# Tuning an antibody Fv against an HPr domain-containing protein

The target is an HPr domain-containing protein from Bacillus taeanensis, or possibly one domain of it: MELTTPCLMTKHFDHQKILKLVSKANQFDSYILIVLDQKLINAKSILSAAALNGITGQIRLRAKGTDSEQALETLKQICIEC

The starting antibody Fv has a heavy chain (HC) and a light chain (LC): VH: QVQLKESGPGLVAPSQSLSITCTVSGFSLTDSTVNWVRQPPGKGLEWLGMIWGNGDTRYNSALKSRLSISKDNSKSQVFLKMNSLHTDDTARYYCARSLNLNMAYWGQGTTLTVSS VL: DIQMTQSPASLSASVGETVTITCRASGNIQVYLAWYQQKQGKSPQLLVYYADELEDGVPSRFSGSGSGTQYSLKINSLQPEDFGSYYCQHVVNFPRTFGGGTKLEIK

Predicted complex (target, then binder):
């Protein structure tokens, strides 16, 4: 089942936040995508996630898999803490 | 069709313990979140806690010391247990499946009365 | 814990009127707010999630708005089936606290 949540960032992603997000995303079995300005970013790939550097505002998280709800909850908290 | 149905003892004496069962169908407990919510007569809704598909739980901080949520995935059952009951625990108890963090599917609820 | 203050506690209105119910959070819940409708003797039903997104099957006369700490549910052109109780709930973190409710009665 594919689930989605908005993710509102009050501060921009920096290098350390991107590493934290990728590290946390890799703890889940679900496929996790970040929707940014019509682009789909693999949340588990540090190279793909580098596109988040300096981004603020609203993005969307998508997760598909058996642990997708817990994945979205965890990654949502990273966005909020930014 | 997604369905949830609560069953419980109906009437319990103060200081005793409660066990309410939520039986679900139309979805798997291994990849879904179930919440417990109660509503005292004539009053509002109170979130009690939840259990994720992986079995992790979260509880209302005011009730955490008395409250336990568990499940049996193979029987499609979620259990709410509450110790040291008070008359204030008289309420209708609901289980609900959350999607996108929000409770889209609710059981009919079951009434618990705590009385001597 | 984040507290949700819902107002008004009760509201009387006629069919065809437009009403607005508000919720205020004691801390920033961003957009992580849901609205539920509960008719007498029935289970709650989800209307709006993420502040402004309508649940499937909910009539377009319902709309949610807000961000941060201030949120509203607007019901345009009330219908007879809209009378009942309404609850907001935040889902930004835990506990997932409900507002105190608003009882919407026919005038």
């Amino acid at each position: 089942m594919e689930l989605t949540t908005p993710c509102l960032m009050t501060k921009h992603f920096d290098h350390q936040k991107i590493l934290k997000l990728v590290s946390k995303a890799n703890q889940f079995d679900s496929y996790i995508l970040i929707v940014l300005d019509q682009k789909l970013i693999n949340a588990k790939s540090i190279l793909s996630a580098a596109a988040l550097n300096g981004i603020t505002g609203q993005i969307r998280l998508r997760a598909k898999g058996t642990d997708s709800e817990q994945a979205l909850e965890t990654l949502k908290q990273i966005c909020i803490e930014c | 069709q997604v369905q949830l149905k609560e069953s419980g003892p109906g009437l319990v004496a103060p200081s005793q313990s409660l066990s309410i069962t939520c039986t679900v169908s139309g979805f798997s407990l291994t990849d879904s979140t179930v919440n417990w919510v109660r509503q005292p007569p004539g009053k509002g809704l109170e979130w009690l806690g939840m259990i994720w598909g992986n079995g992790d739980t979260r509880y209302n901080s005011a009730l955490k010391s008395r409250l336990s949520i568990s499940k049996d995935n193979s029987k499609s059952q979620v259990f709410l247990k509450m110790n040291s009951l008070h008359t204030d625990d008289t309420a209708r108890y609901y289980c609900a499946r959350s999607l996108n963090l929000n409770m889209a599917y609710w059981g009919q609820g079951t009434t618990l009365t705590v009385s001597s | 814990d984040i507290q949700m203050t819902q107002s008004p506690a009760s509201l009387s209105a006629s069919v065809g009127e437009t009403v607005t119910i508000t919720c205020r959070a004691s801390g920033n819940i961003q957009v992580y707010l849901a609205w539920y409708q509960q008719k007498q003797g029935k289970s709650p039903q989800l209307l709006v999630y993420y502040a402004d997104e309508l649940e499937d099957g909910v009539p377009s006369r319902f709309s949610g708005s807000g961000s941060g700490t201030q949120y509203s549910l607007k019901i345009n052109s009330l219908q007879p089936e809209d009378f009942g109780s309404y609850y907001c709930q935040h889902v930004v973190n835990f506990p997932r606290t409900f507002g105190g409710g608003t009882k919407l009665e026919i005038k």

Numbering runs sequentially along each chain, without a standard antibody scheme. Antibody residues are marked HC or LC, and unmarked residues belong to the target. All structures and effects described here are predictions, with no measurements behind them.

The site has two parts. A target helix presents Glu69, Gln70, Glu73, Lys76, Gln77 and Ile80, with the heavy chain over its first turns and the light chain farther along. Beside it, a strand running from Met1 to Leu8 meets CDR-H3, CDR-L1 and CDR-L2, with Arg60 and Thr66 nearby. Each variant is built on the current lead, initially the starting Fv, and compared with it.

## 1. HC D31G

Checked in silico, HC D31G looks like a wash. HC Asp31, in CDR-H1, rests against the target's loop residue Thr66, which glycine only grazes. Losing both the side chain and its charge makes little difference, suggesting that this contact contributes little. The mutation is not kept.

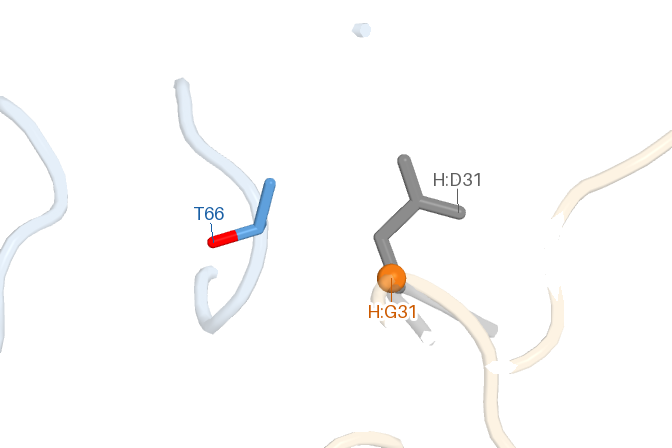
HC D31G beside target Thr66, with the old side chain gray, the new one orange and target residues blue, as in all close-ups. Dashes in these pictures mark polar contacts in a single prediction; the text goes by what most predictions agree on, which may be fewer bonds.

## 2. HC S32D / LC V92L

For HC S32D / LC V92L, predicted affinity is lower than the current lead's. HC Ser32 in CDR-H1 brushes Glu69, whereas aspartate makes no lasting contact. LC Leu92 in CDR-L3 retains the backbone hydrogen bonds to Lys76 and Gln77 and reaches Ile80. However, LC Tyr32 loses Ile80, and HC Thr33 loses its backbone bond to Glu69.

An acid near Glu69 may be repelled, or the leucine may crowd its neighbor. The two effects cannot be separated, and both mutations are dropped.

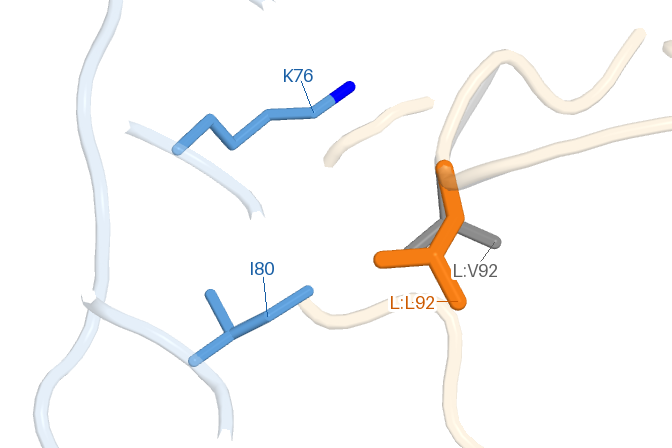
LC V92L with target Lys76 and Ile80.

## 3. HC S98K

The HC S98K variant shows poorer predicted binding. HC Ser98, in CDR-H3, lies just within reach of Glu69. Lysine forms a salt bridge with Glu73, and LC Tyr32 gains contact with Pro6, so the contacts alone do not explain the decline. Confining a long, charged side chain and stripping away its water may cost more than the bridge returns. Serine stays.

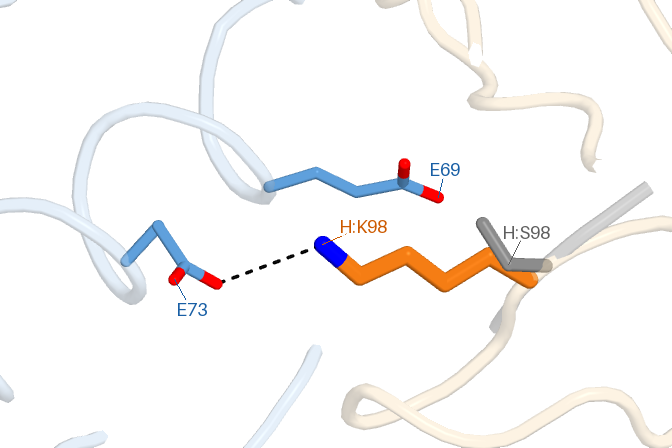
HC S98K with target Glu69 and Glu73.

## 4. LC Y50V

In silico, LC Y50V looks like a downgrade. LC Tyr50, in CDR-L2, lies along Thr5 and Pro6 and hydrogen-bonds to Thr5 and the Thr4 backbone. Valine, short and nonpolar, keeps only the Pro6 contact, and the nearby salt bridge from LC Glu53 to Arg60 also disappears. The weaker hold on the strand probably accounts for the result, and tyrosine is retained.

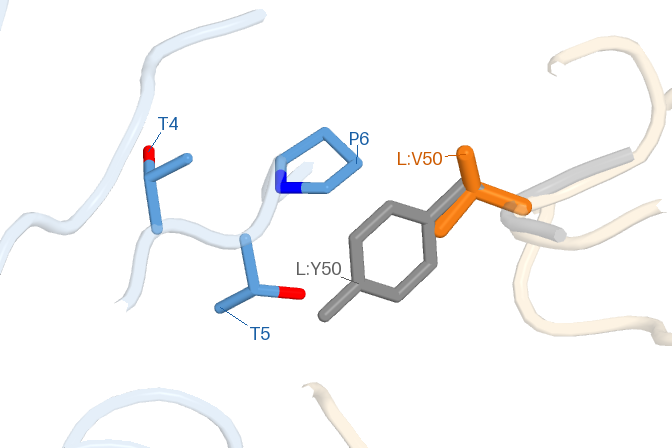
LC Y50V with target Thr4, Thr5 and Pro6.

## 5. LC Y50L/R96A

With LC Y50L/R96A, computed affinity is similar to the current lead's. Leucine, like valine, keeps only Pro6. The LC Glu53 bridge is lost again, as is the contact between LC Tyr32 and Ile80. In CDR-L3, alanine removes the salt bridge from LC Arg96 to Glu73, but also a positive charge close to Lys76.

New hydrogen bonds join the HC Asn100 backbone to Glu69 and LC Gln30 to the Leu8 backbone. These, with the relief of charge repulsion, may offset the losses, though neither mutation is tested alone. The lead is unchanged.

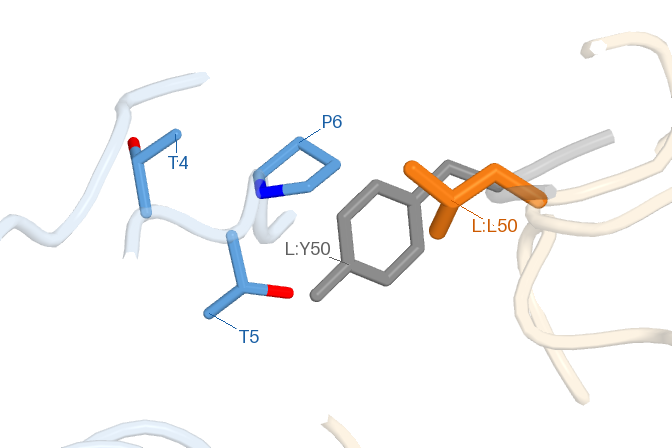
LC Y50L with target Thr4, Thr5 and Pro6.

## 6. HC W52Y / LC Y32W

The HC W52Y / LC Y32W variant shows better predicted binding. In CDR-H2, HC Trp52 covers Gln70 and Glu73, while tyrosine covers Glu69 and Gln70. In CDR-L1, LC Trp32 keeps the tyrosine's contacts with Lys76 and Ile80, adds Cys7, and hydrogen-bonds to Thr5 instead of the Pro6 backbone. Elsewhere, LC Gln30 gains a bond to the Leu8 backbone, while LC Tyr50 loses its bond to Thr5 and HC Thr33 its backbone bond to Glu69.

The broad indole may fill the space between strand and helix more fully, but the gain can only be credited to the pair. Both mutations enter the current lead.

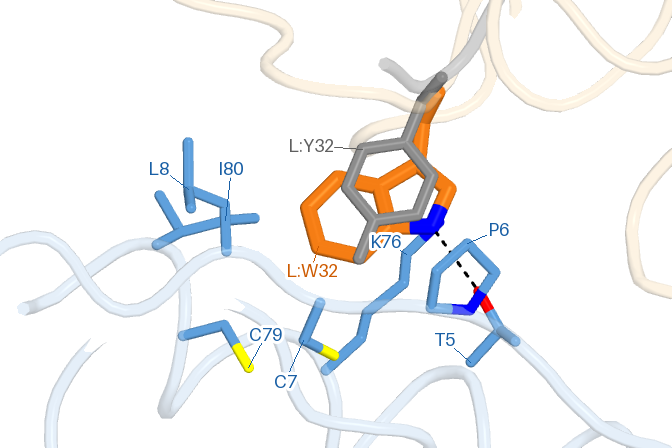
LC Y32W with target Thr5, Pro6, Cys7, Leu8, Lys76, Cys79 and Ile80.

## 7. LC Y50R

Checked computationally, LC Y50R looks like a major downgrade. In the lead, LC Tyr50 still covers Thr5 and Pro6 and bonds to the Thr4 backbone. The arginine variant yields no reliable binding pose, so its contacts are unknown. A positive charge may be unwelcome on this uncharged stretch near Arg60. It is discarded.

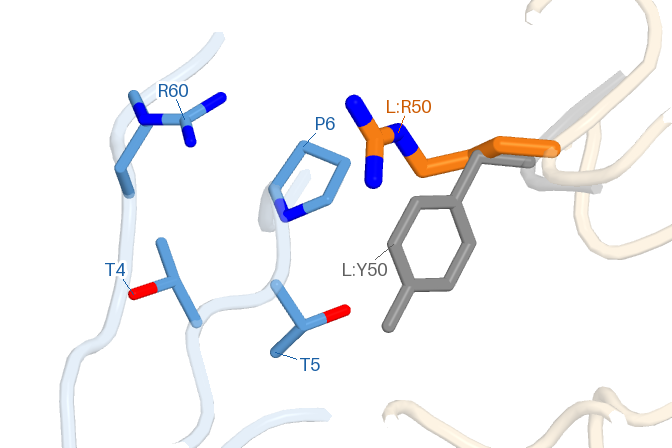
LC Y50R with target Thr4, Thr5, Pro6 and Arg60.

## 8. LC V31W

For LC V31W, predicted affinity is far lower than the current lead's. LC Val31, in CDR-L1, makes a compact hydrophobic contact with Pro6. With tryptophan, the complex cannot be modelled with confidence. There may be no room for a second indole next to LC Trp32, although that remains a guess. Valine stays.

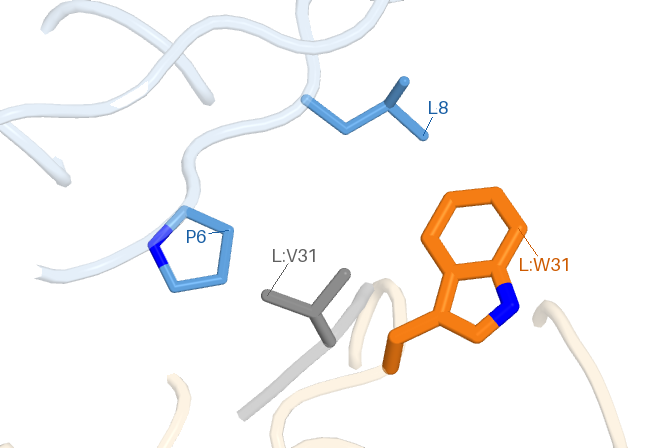
LC V31W with target Pro6 and Leu8.

## 9. HC T30I/D31M

The HC T30I/D31M variant shows poorer modelled binding. In the lead's CDR-H1, HC Thr30 has no consistent contact and HC Asp31 only skims Met1. Isoleucine now brushes Thr66, methionine settles against Met1 and Thr66, and LC Tyr50 regains its bond to Thr5.

These added contacts do not account for the decline. Hydrophobic side chains at this edge may remain too exposed to be useful. Neither is carried forward.

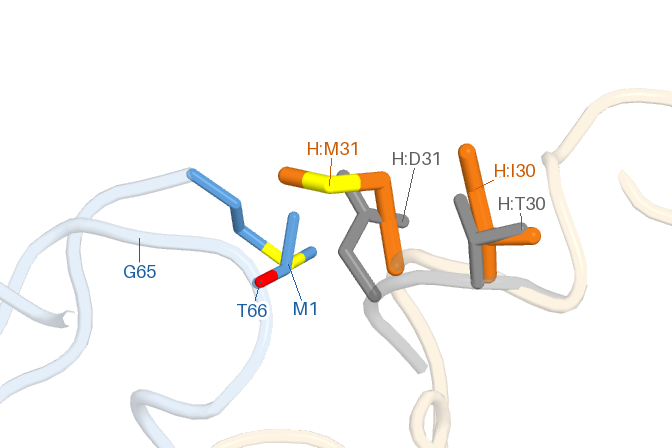
HC T30I/D31M with target Met1, Gly65 and Thr66.

## 10. HC L99G

In silico, HC L99G looks like an upgrade. HC Leu99, in CDR-H3, touches Met1 in the starting Fv but has no persistent contact in the current lead. Glycine makes only glancing contact with Leu3 and Glu69, too little to explain the gain. Removing an idle side chain and freeing the backbone may let the loop sit more comfortably. HC Gly99 joins the lead.

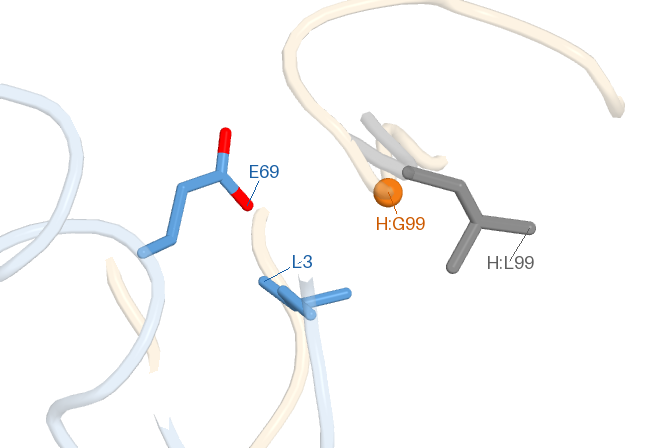
HC L99G with target Leu3 and Glu69.

## 11. LC E53Y

With LC E53Y, expected affinity falls below the current lead's. LC Glu53, in CDR-L2, forms a salt bridge with Arg60. Tyrosine gives up that pairing and merely grazes Pro6, apparently a poor exchange for a complementary charge. Glutamate is retained.

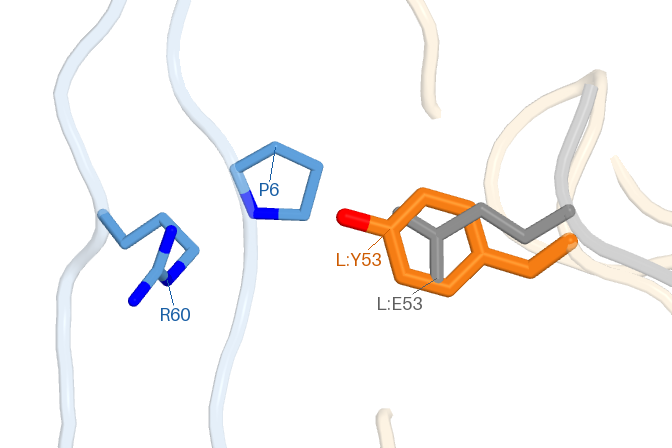
LC E53Y with target Pro6 and Arg60.

## 12. HC S98K

The HC S98K variant, now built on the lead containing HC Gly99, shows much poorer predicted binding. Here HC Ser98 hydrogen-bonds to Glu69. Lysine forms salt bridges with both Glu69 and Glu73, but HC Asn100 loses its bond to the Thr4 backbone.

The long side chain may disturb CDR-H3. The penalty is larger than in variant 3, perhaps because serine now has a bond of its own to lose. The lead stands.

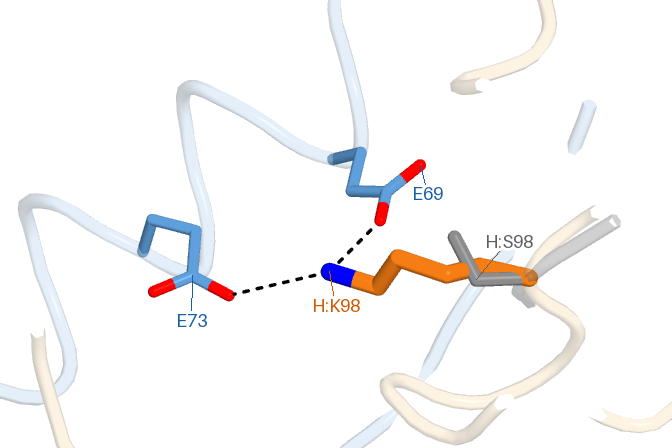
HC S98K with target Glu69 and Glu73.

## 13. HC S98R

Checked in silico, HC S98R looks like a steep downgrade. Arginine lies against Glu69 and replaces the serine's hydrogen bond with a salt bridge, while the bond from HC Asn100 to Thr4 is again lost. Together with the lysine variants, this suggests that small size matters more here than matching the target's negative charge. Serine is kept.

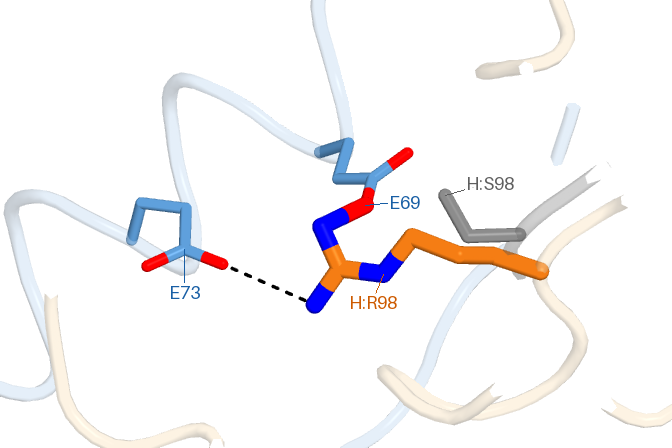
HC S98R with target Glu69 and Glu73.

## 14. HC Y52G

For HC Y52G, computed affinity is far below the current lead's. The HC Tyr52 ring rests on Glu69 and Gln70, and with glycine no dependable pose emerges. The ring probably gives CDR-H2 a surface to set against the helix, which glycine cannot supply. The mutation is dropped.

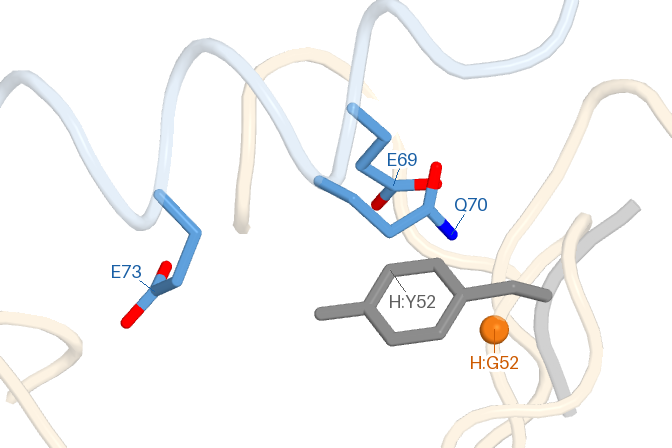
HC Y52G with target Glu69, Gln70 and Glu73.

## 15. LC Q30Y

The LC Q30Y variant shows better predicted binding. LC Gln30, in CDR-L1, leans on Leu8 and hydrogen-bonds to its backbone. Tyrosine instead reaches Thr10 and Ile80, and LC Trp32 gains a bond to the Pro6 backbone. Meanwhile, LC Val31 loses Pro6, and LC Val92 loses a contact it has in the lead with Ile80.

A rigid ring spanning the target's loop and helix, with a better anchored tryptophan nearby, seems to outweigh those losses. LC Tyr30 enters the current lead.

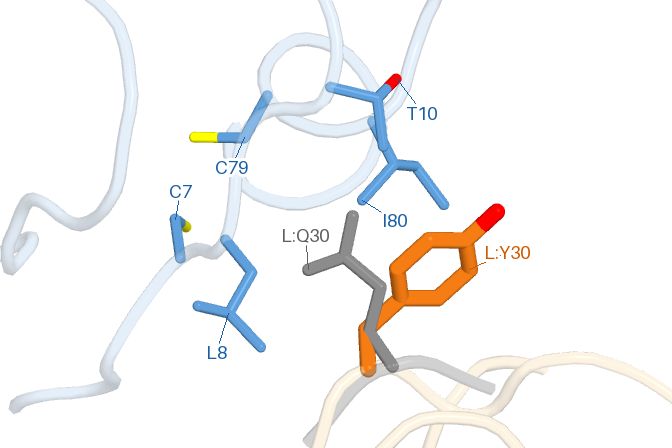
LC Q30Y with target Cys7, Leu8, Thr10, Cys79 and Ile80.

## 16. LC Y30L

In silico, LC Y30L looks like a large downgrade. Leucine keeps the tyrosine's contact with Ile80 but misses Thr10, and LC Trp32 loses its bond to the Pro6 backbone. Hydrophobicity alone appears insufficient, and the ring's reach and flat shape probably matter. Tyrosine stays.

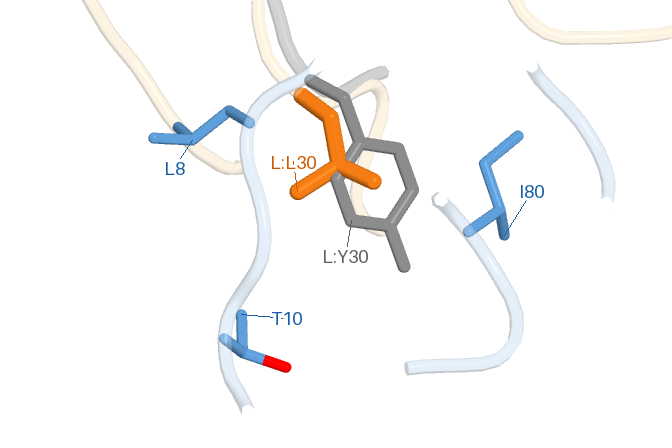
LC Y30L with target Leu8, Thr10 and Ile80.

## 17. LC Y50K

With LC Y50K, predicted affinity is much lower than the current lead's. LC Tyr50 now lies along Thr4, Thr5 and Pro6, still bonded to the Thr4 backbone. As with arginine, no trustworthy pose is found. Both basic replacements fare worse than the nonpolar ones, albeit in different leads, which suggests that positive charge is a particular liability here. Lysine is rejected.

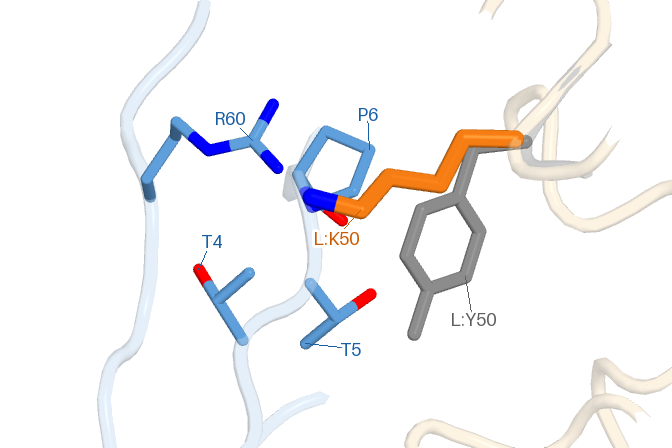
LC Y50K, overlaid on the earlier design's pose, with target Thr4, Thr5, Pro6 and Arg60.

## 18. HC Y52D

The HC Y52D variant shows poorer predicted binding. Where tyrosine covers Glu69 and Gln70, aspartate only brushes Gln70, and HC Asn54 and HC Asp56 both lose their hydrogen bonds to it. HC Thr33 regains its backbone bond to Glu69 but no longer nestles against that residue.

As the glycine variant also suggests, the ring seems to support the fit of CDR-H2. An added acid may also sit poorly near Glu69 and Glu73. Tyrosine remains.

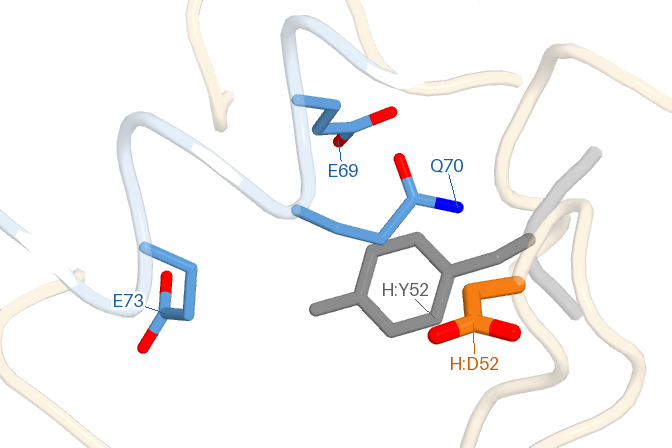
HC Y52D with target Glu69, Gln70 and Glu73.

## The resulting design

The best design is variant 15, which carries HC W52Y/L99G and LC Q30Y/Y32W. Its interface is modelled with confidence, and its predicted binding is far better than that of the starting Fv.

Its sequence is: VH: QVQLKESGPGLVAPSQSLSITCTVSGFSLTDSTVNWVRQPPGKGLEWLGMIYGNGDTRYNSALKSRLSISKDNSKSQVFLKMNSLHTDDTARYYCARSGNLNMAYWGQGTTLTVSS VL: DIQMTQSPASLSASVGETVTITCRASGNIYVWLAWYQQKQGKSPQLLVYYADELEDGVPSRFSGSGSGTQYSLKINSLQPEDFGSYYCQHVVNFPRTFGGGTKLEIK

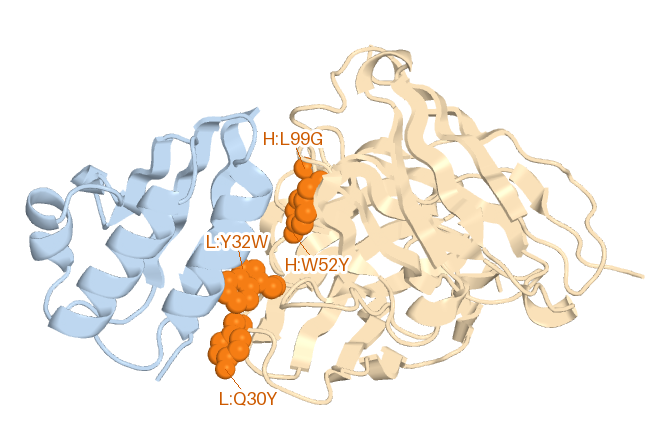
The whole final complex, with the target pale blue, the antibody pale orange and side chains that differ from the start as orange spheres.

## What the predictions favor against this target

The predictions favor aromatic side chains at the main points of contact. LC Tyr30 spans Thr10 and Ile80, LC Tyr50 follows the strand from Thr4 to Pro6, and HC Tyr52 covers Glu69 and Gln70. LC Trp32 links the strand to Lys76 and Ile80, though its benefit is seen only together with HC W52Y.

Polar partners surround these rings. LC Glu53 supplies an acid for Arg60, HC Asn54 and HC Asp56 bond to Gln70, and HC Thr33 bonds to Glu69. HC Asn100 holds the Thr4 backbone, while the CDR-L3 backbone holds Lys76 and Gln77. LC Arg96 pairs with Glu73, but its net value so close to Lys76 is unresolved. Compact residues are favored at HC Ser98, HC Gly99 and LC Val31.

The models argue against long basic side chains at HC 98 or LC 50, tryptophan at LC 31, and giving up the rings at LC 30 or HC 52. The hydrophobic pair tried at HC 30 and 31 is also disfavored. On this surface, an extra salt bridge or contact does not by itself improve predicted binding, and the favored side chains appear to be those that fit while leaving their neighbors well placed.